User: The target is an HTH cro/C1-type domain-containing protein from the Terrabacteria group.

Target sequence: MTNILQNEYRPDYVSAPGETLLETLNAMGMSQAELAKRMERPIKTINEIIQGKATITAETALQLERVLRIPASFWLKREQRYRESLAR

Starting minibinder: SSKEEAKERAIELFMFAMSKVARYVGEPIDREEGEKLIEEIKKEAKKLKISEENIKKIEKAFSNFDGPEISDEFFDSVKSALISIIKKIRQ

This is the structural model for those sequences.
Amino acid sequence: MTNILQNEYRPDYVSAPGETLLETLNAMGMSQAELAKRMERPIKTINEIIQGKATITAETALQLERVLRIPASFWLKREQRYRESLAR
Amino acid sequence: SSKEEAKERAIELFMFAMSKVARYVGEPIDREEGEKLIEEIKKEAKKLKISEENIKKIEKAFSNFDGPEISDEFFDSVKSALISIIKKIRQ
């Protein structure tokens, strides 16, 4: 049995929420350190979210909404869909 | 400078549009609601003095909307268009 993975057959692909977070910060000209300060979280936590090493919790999603004005529901849904895509 | 002011206005548009579109990701949105969404973003862009050339980039991204919901892929395409507007001003 050959296990074949084909890029062309990933109709539900979604980018990681950390990728979107990093792109948003770059667009705004905001550093990860500044984001961490505004969220009142350690910069290590921000780094881990961006790297996909930490999940986005409801608390984190609400903090991202407060600072970035992107709804917490977006972050939580993107995290869920991304993690689901990885389990496949 | 006027270049820095244009950059600030483009960032403000980015945040406004991302907030509006992100609210609907994974939610049903019909054609009428989708048209209202793009019109709200275009109205804000005009208020922020975003050029007609850059507004066309936003319109082009929205032309890919096919319903019945805003997908992650559509959201990412709108995001990319808005980022390209900001990057052009940063030069």

Every structure and outcome here is a computed prediction, not a laboratory measurement.

In the first step, how does asparagine in place of the binder's Asp72 change binding?

Advisor: It sharply erodes predicted binding. Asp72, in helix 4, lies against the target's Val14 and Arg78 and forms salt bridges with Arg78 and Arg81. Asparagine manages only a hydrogen bond to Arg78, which the binder's like-charged Lys79 now approaches. These arginines seem to need a negative partner.

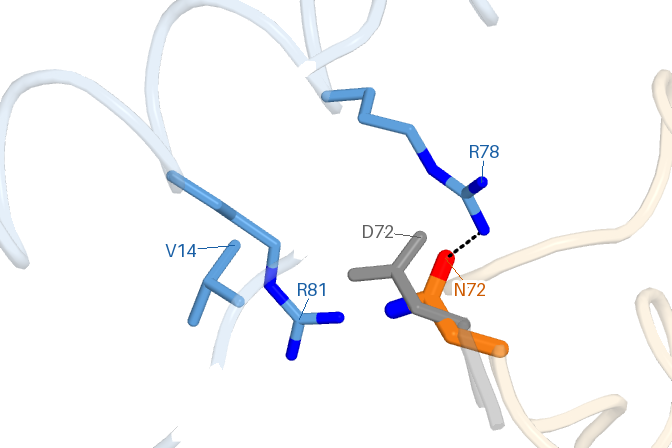
Asparagine (orange) in place of Asp72 (gray), with target Val14, Arg78 and Arg81 (blue). In every panel, a dashed line is a polar contact in that particular model; the discussion ignores those that don't recur across predictions.

User: Will valine in place of Ile11, with glutamine in place of Glu73, let the binder engage more strongly?

Advisor: Yes, more strongly in the prediction, and this becomes the parent, the design later steps build on. In helix 1, Ile11 rests on the target's Met28, whereas the smaller valine only grazes Ala27 and Met28. Position 73 has no steady contact either way. Binder Asp72 gains packing against target Arg81, while binder Met15 loses it against target Arg69. Neither substitution can be credited alone.

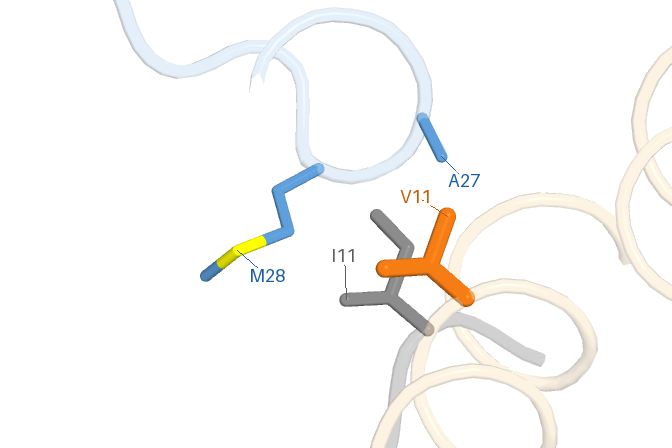
Valine in place of Ile11, with target Ala27 and Met28.

User: Would glutamate in place of Ser77 disrupt binding?

Advisor: No, predicted binding looks undisturbed. Neither side chain at this helix 4 position keeps contact with the target, and the parent stays.

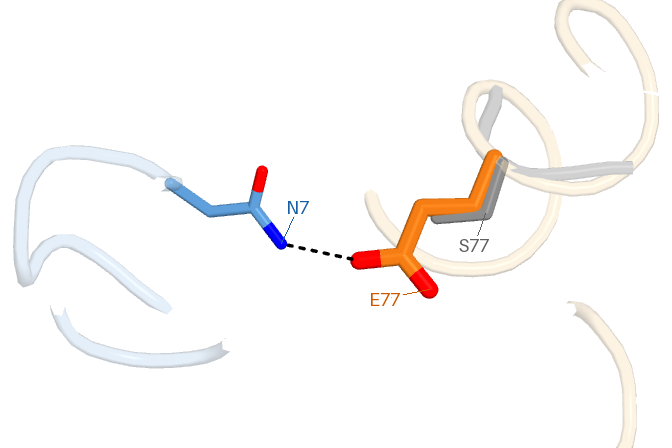
Glutamate in place of Ser77, with target Asn7.

User: Is the variant with arginine in place of Lys20 worse than the parent?

Advisor: No, they are predicted to be comparable, so lysine stays. This helix 1 position keeps its positive charge and still makes no lasting contact.

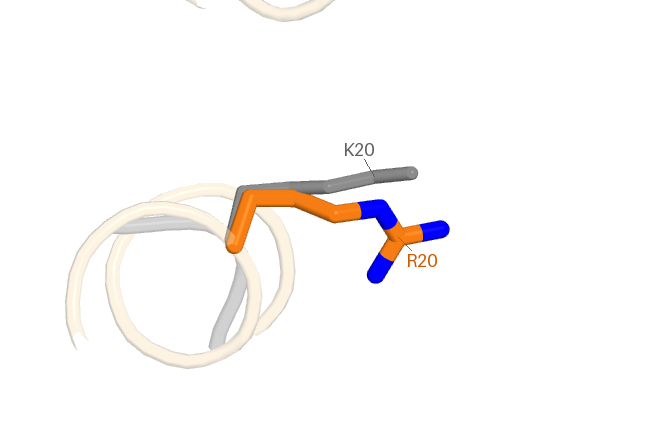
Arginine in place of Lys20, with no target residue close enough to draw.

User: Would lysine in place of Arg90 compromise the binder's hold?

Advisor: Unlikely; the modelled hold stays about the same. Near the end of helix 4, neither this parent's arginine nor the lysine touches the target consistently. Arginine is retained.

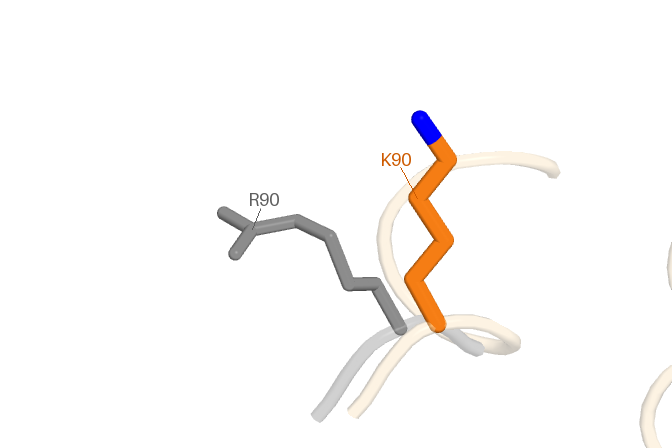
Lysine in place of Arg90, with no target residue close enough to draw.

User: What happens with threonine in place of both Gly26 and Asp76?

Advisor: Predicted binding drops steeply, and the pair is discarded. The loop glycine skims the target's Lys77 and Arg81; threonine presses on Lys77, and binder Glu27 loses its salt bridge there. In helix 4, Thr76 only brushes target Arg78, where aspartate makes a salt bridge. Lost charge pairing plausibly outweighs a new hydrogen bond from binder Lys79 to target Thr20.

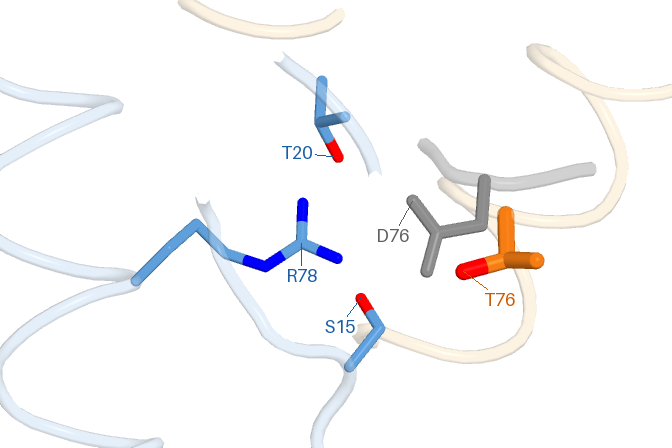
Threonine in place of Asp76, with target Ser15, Thr20 and Arg78.

User: Will glutamine in place of Gly26, with aspartate in place of Glu27, strengthen engagement?

Advisor: No, it is predicted to be far weaker, so the parent stands. Gln26 settles against the target's Arg81, which binder Asp72 stops packing on. Asp27 keeps glutamate's charge but loses the salt bridge to target Lys77. It may be too short, or a side chain at 26 may disturb the loop.

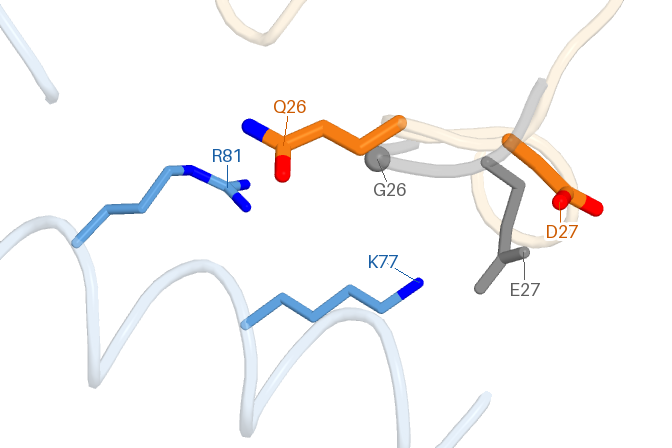
Glutamine in place of Gly26 and aspartate in place of Glu27, with target Lys77 and Arg81.

User: Would threonine in place of Glu69 disrupt binding?

Advisor: No, computed binding is about the same. This loop position has no steady target contact before or after, and the parent is kept.

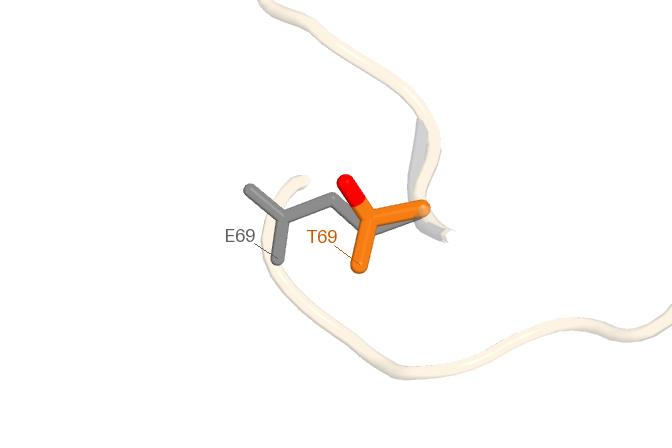
Threonine in place of Glu69, with no target residue close enough to draw.

User: Is the variant with leucine in place of Ala22 and asparagine in place of Gln73 worse than the parent?

Advisor: Yes, far worse in the prediction, and it is dropped. Ala22, in helix 1, nestles against the target's Phe74, while Gln73 has no steady partner. The variant finds no reliable binding position. Leucine may be too bulky, though asparagine could contribute.

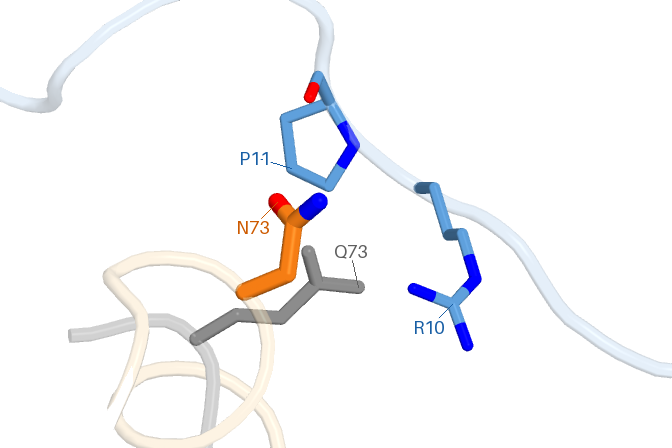
Asparagine in place of Gln73, with target Arg10 and Pro11.

User: Would glutamate in place of Lys7 compromise the hold?

Advisor: Unlikely; the hold is predicted to tighten, and this becomes the parent. Neither residue at this helix 1 position steadily touches the target, so direct contacts do not explain the gain.

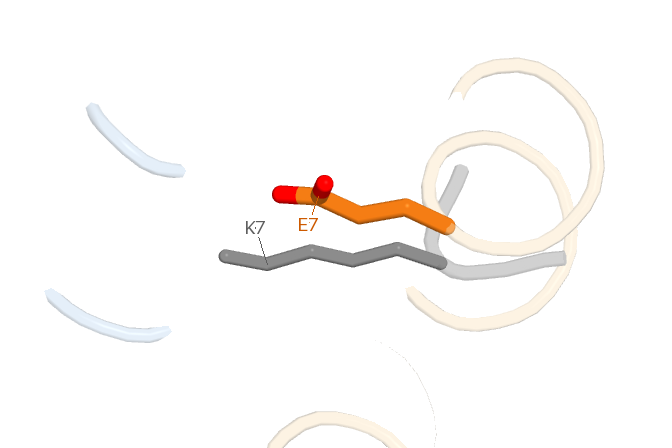
Glutamate in place of Lys7, with no target residue close enough to draw.

User: How does alanine in place of Met15 change binding?

Advisor: It leaves predicted binding much as is, and methionine stays. From helix 1, Met15 covers the target's Met28 and Leu68; alanine only skims Met28 and Arg69. Neighbors may compensate, as binder Phe14 reaches Met28 and binder Glu12 forms a salt bridge with Arg69.

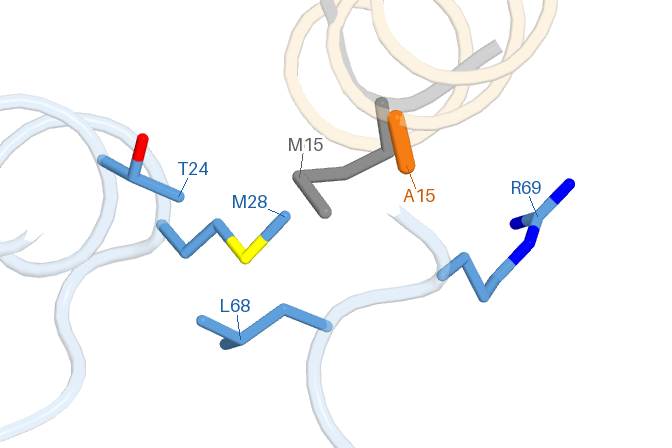
Alanine in place of Met15, with target Thr24, Met28, Leu68 and Arg69.

User: Will glutamine in place of Phe14, with phenylalanine in place of Met18, give stronger engagement?

Advisor: No, much weaker as modelled, so neither is kept. Phe14 lies across the target's Thr24 and Ala27, which polar glutamine hardly reaches. One helical turn along, Phe18 meets target Ile70 as methionine does. Binder Ile86 also leaves Ala27. Lost nonpolar packing is a plausible cause, but the substitutions cannot be separated.

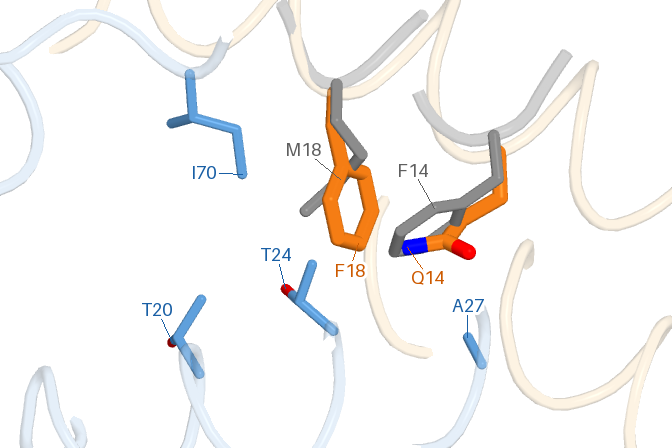
Phenylalanine in place of Met18 and glutamine in place of Phe14, with target Thr20, Thr24, Ala27 and Ile70.

User: Would isoleucine in place of Phe75 disrupt binding?

Advisor: Yes, predicted binding suffers, and phenylalanine stays. Its ring, in helix 4, packs against the target's Phe74, whereas isoleucine only grazes Phe74 and Arg78. The binder shifts, losing its Glu27 salt bridge and the hydrogen bonds from its Ser19 and Gln73 to the target backbone at Arg69 and Tyr13, respectively. The ring probably helps seat the whole interface.

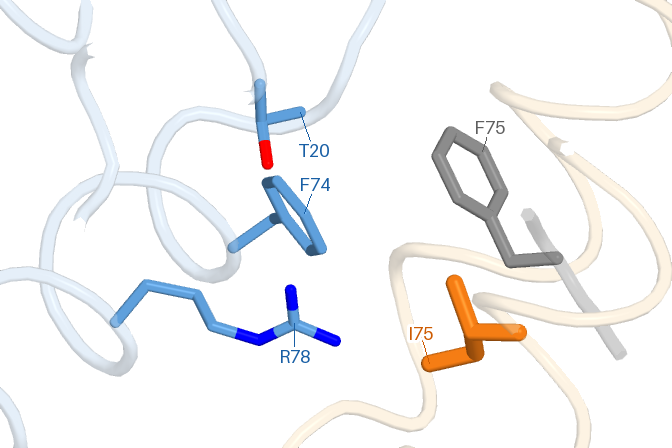
Isoleucine in place of Phe75, with target Thr20, Phe74 and Arg78.

User: Is the variant with leucine in place of Phe75 and lysine in place of Arg90 worse than the parent?

Advisor: Yes, it is predicted to be much worse and is set aside. Leucine loses steady contact with the target's Phe74. In this parent, Arg90 hydrogen-bonds to the target backbone at Asn26 and Ala27, which lysine merely brushes. Losing the ring probably matters again, but lysine is not cleared, since its earlier neutral result comes from a parent without those bonds.

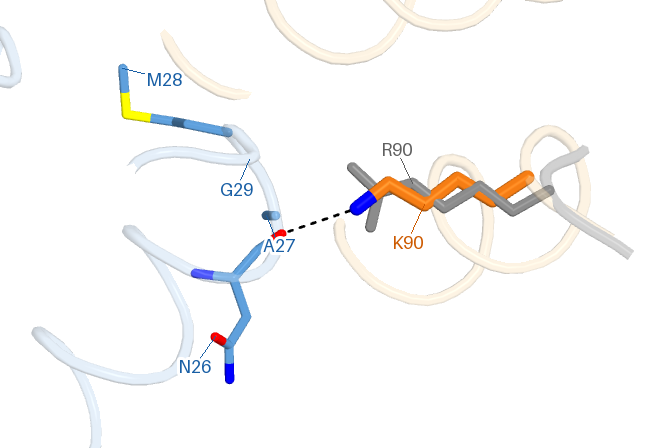
Lysine in place of Arg90, with target Asn26, Ala27, Met28 and Gly29.

User: Would leucine in place of both Ala22 and Val25 compromise the hold?

Advisor: Yes, severely in the prediction, so the parent stands. Ala22 and the loop residue Val25 both rest on the target's Phe74. With both enlarged, no dependable complex emerges, suggesting little spare room around that ring.

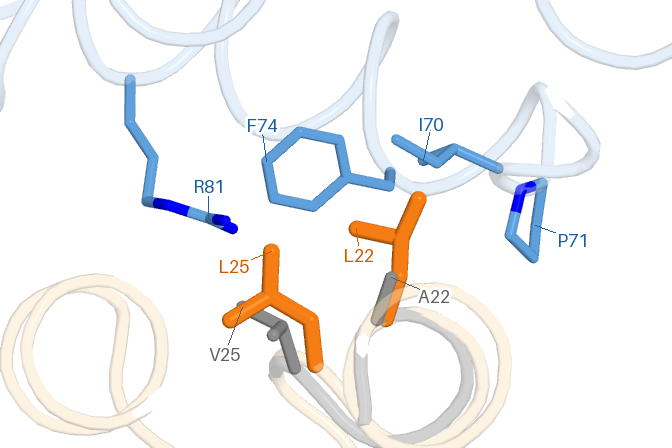
Leucine in place of Ala22 and Val25, laid onto the parent's pose, with target Ile70, Pro71, Phe74 and Arg81.

User: What do threonine in place of Val11 and phenylalanine in place of Lys79 do?

Advisor: They greatly erode predicted binding and are not kept. Threonine touches the target's Met28 as valine does. In helix 4, Phe79 lies against target Thr20 and Glu23 but cannot reproduce lysine's salt bridge to Glu23. Binder Ser19 also loses its hydrogen bond. The missing charge may matter, as may placing a hydroxyl beside nonpolar Met28.

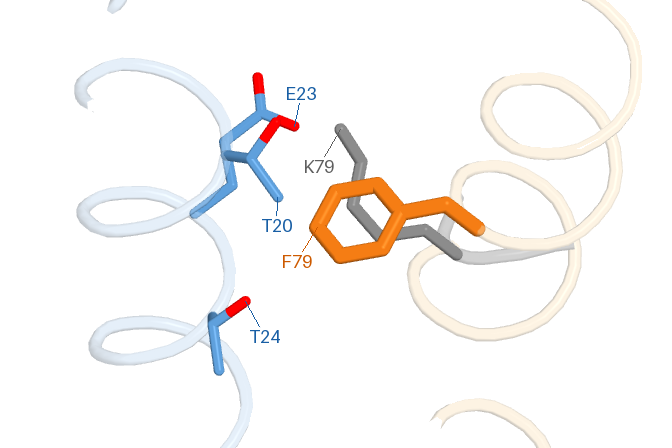
Phenylalanine in place of Lys79, with target Thr20, Glu23 and Thr24.

User: Will isoleucine in place of Gln73 let the binder engage more strongly?

Advisor: No, less strongly as computed, so glutamine stays. In this parent it hydrogen-bonds to the backbone of the target's Tyr13. Isoleucine has no polar group to do so and loses contact, a likely reason for the decline. Binder Lys79 also ends up near the like-charged target Arg78.

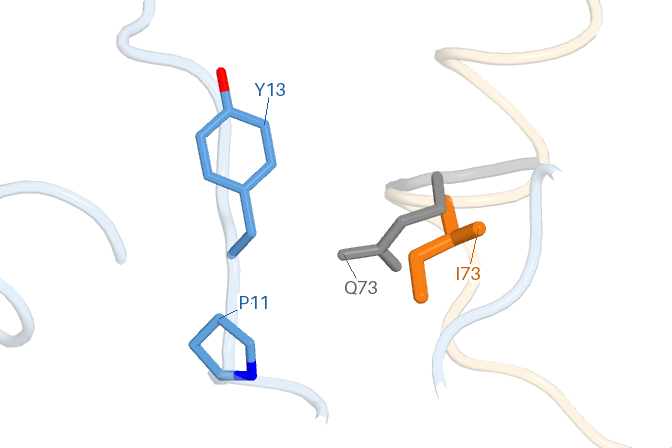
Isoleucine in place of Gln73, with target Pro11 and Tyr13.

User: Would arginine in place of Met18 disrupt binding?

Advisor: Yes, predicted binding is badly disrupted, and methionine stays. It sits against the target's Ile70, while the arginine variant has no credible docking position. Burying a charge on this nonpolar patch is probably costly.

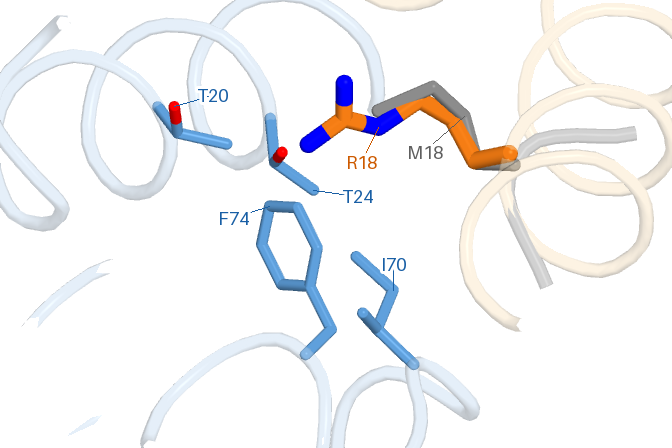
Arginine in place of Met18, with target Thr20, Thr24, Ile70 and Phe74.

User: Is the variant with glutamine in place of Phe14 and tryptophan in place of Ala22 worse than the parent?

Advisor: Yes, far worse in the prediction. The parent's Phe14 covers the target's Thr24 and Ala27, and its Ala22 meets Phe74; the variant cannot be placed with confidence. Lost packing at 14, crowding at 22, or both could be responsible.

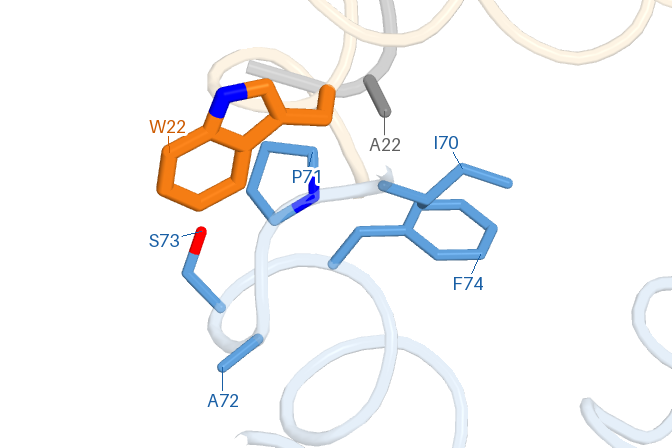
Tryptophan in place of Ala22, laid onto the parent's pose, with target Ile70, Pro71, Ala72, Ser73 and Phe74.

User: Which design is best overall, and what does this target want?

Advisor: The best carries glutamate in place of Lys7, valine in place of Ile11 and glutamine in place of Glu73. It has a confidently modelled interface and is predicted to bind better than the start.

Final sequence: SSKEEAEERAVELFMFAMSKVARYVGEPIDREEGEKLIEEIKKEAKKLKISEENIKKIEKAFSNFDGPEISDQFFDSVKSALISIIKKIRQ

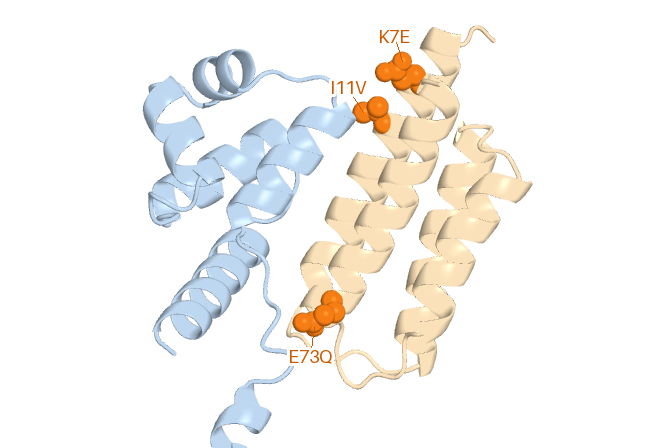
The final complex, with the target pale blue, the binder pale orange and side chains that differ from the start as orange spheres.

The predictions favor a nonpolar core: binder Met18 on target Ile70, and binder Phe75, Ala22 and Val25 around target Phe74. Binder Phe14 covers target Thr24 and Ala27, while position 15 tolerates alanine.

Around that core, they favor complementary charges: binder Asp72 and Asp76 facing the target's Arg78 and Arg81 patch, binder Glu27 reaching target Lys77, and binder Lys79 paired with target Glu23. The binder's Ser19, Gln73 and Arg90 add hydrogen bonds to the target backbone.

Single substitutions argue against neutralizing binder position 72, putting arginine at 18, or using isoleucine at 73 or 75. Paired substitutions suggest, less firmly, keeping 22 small, 26 glycine and 14 aromatic.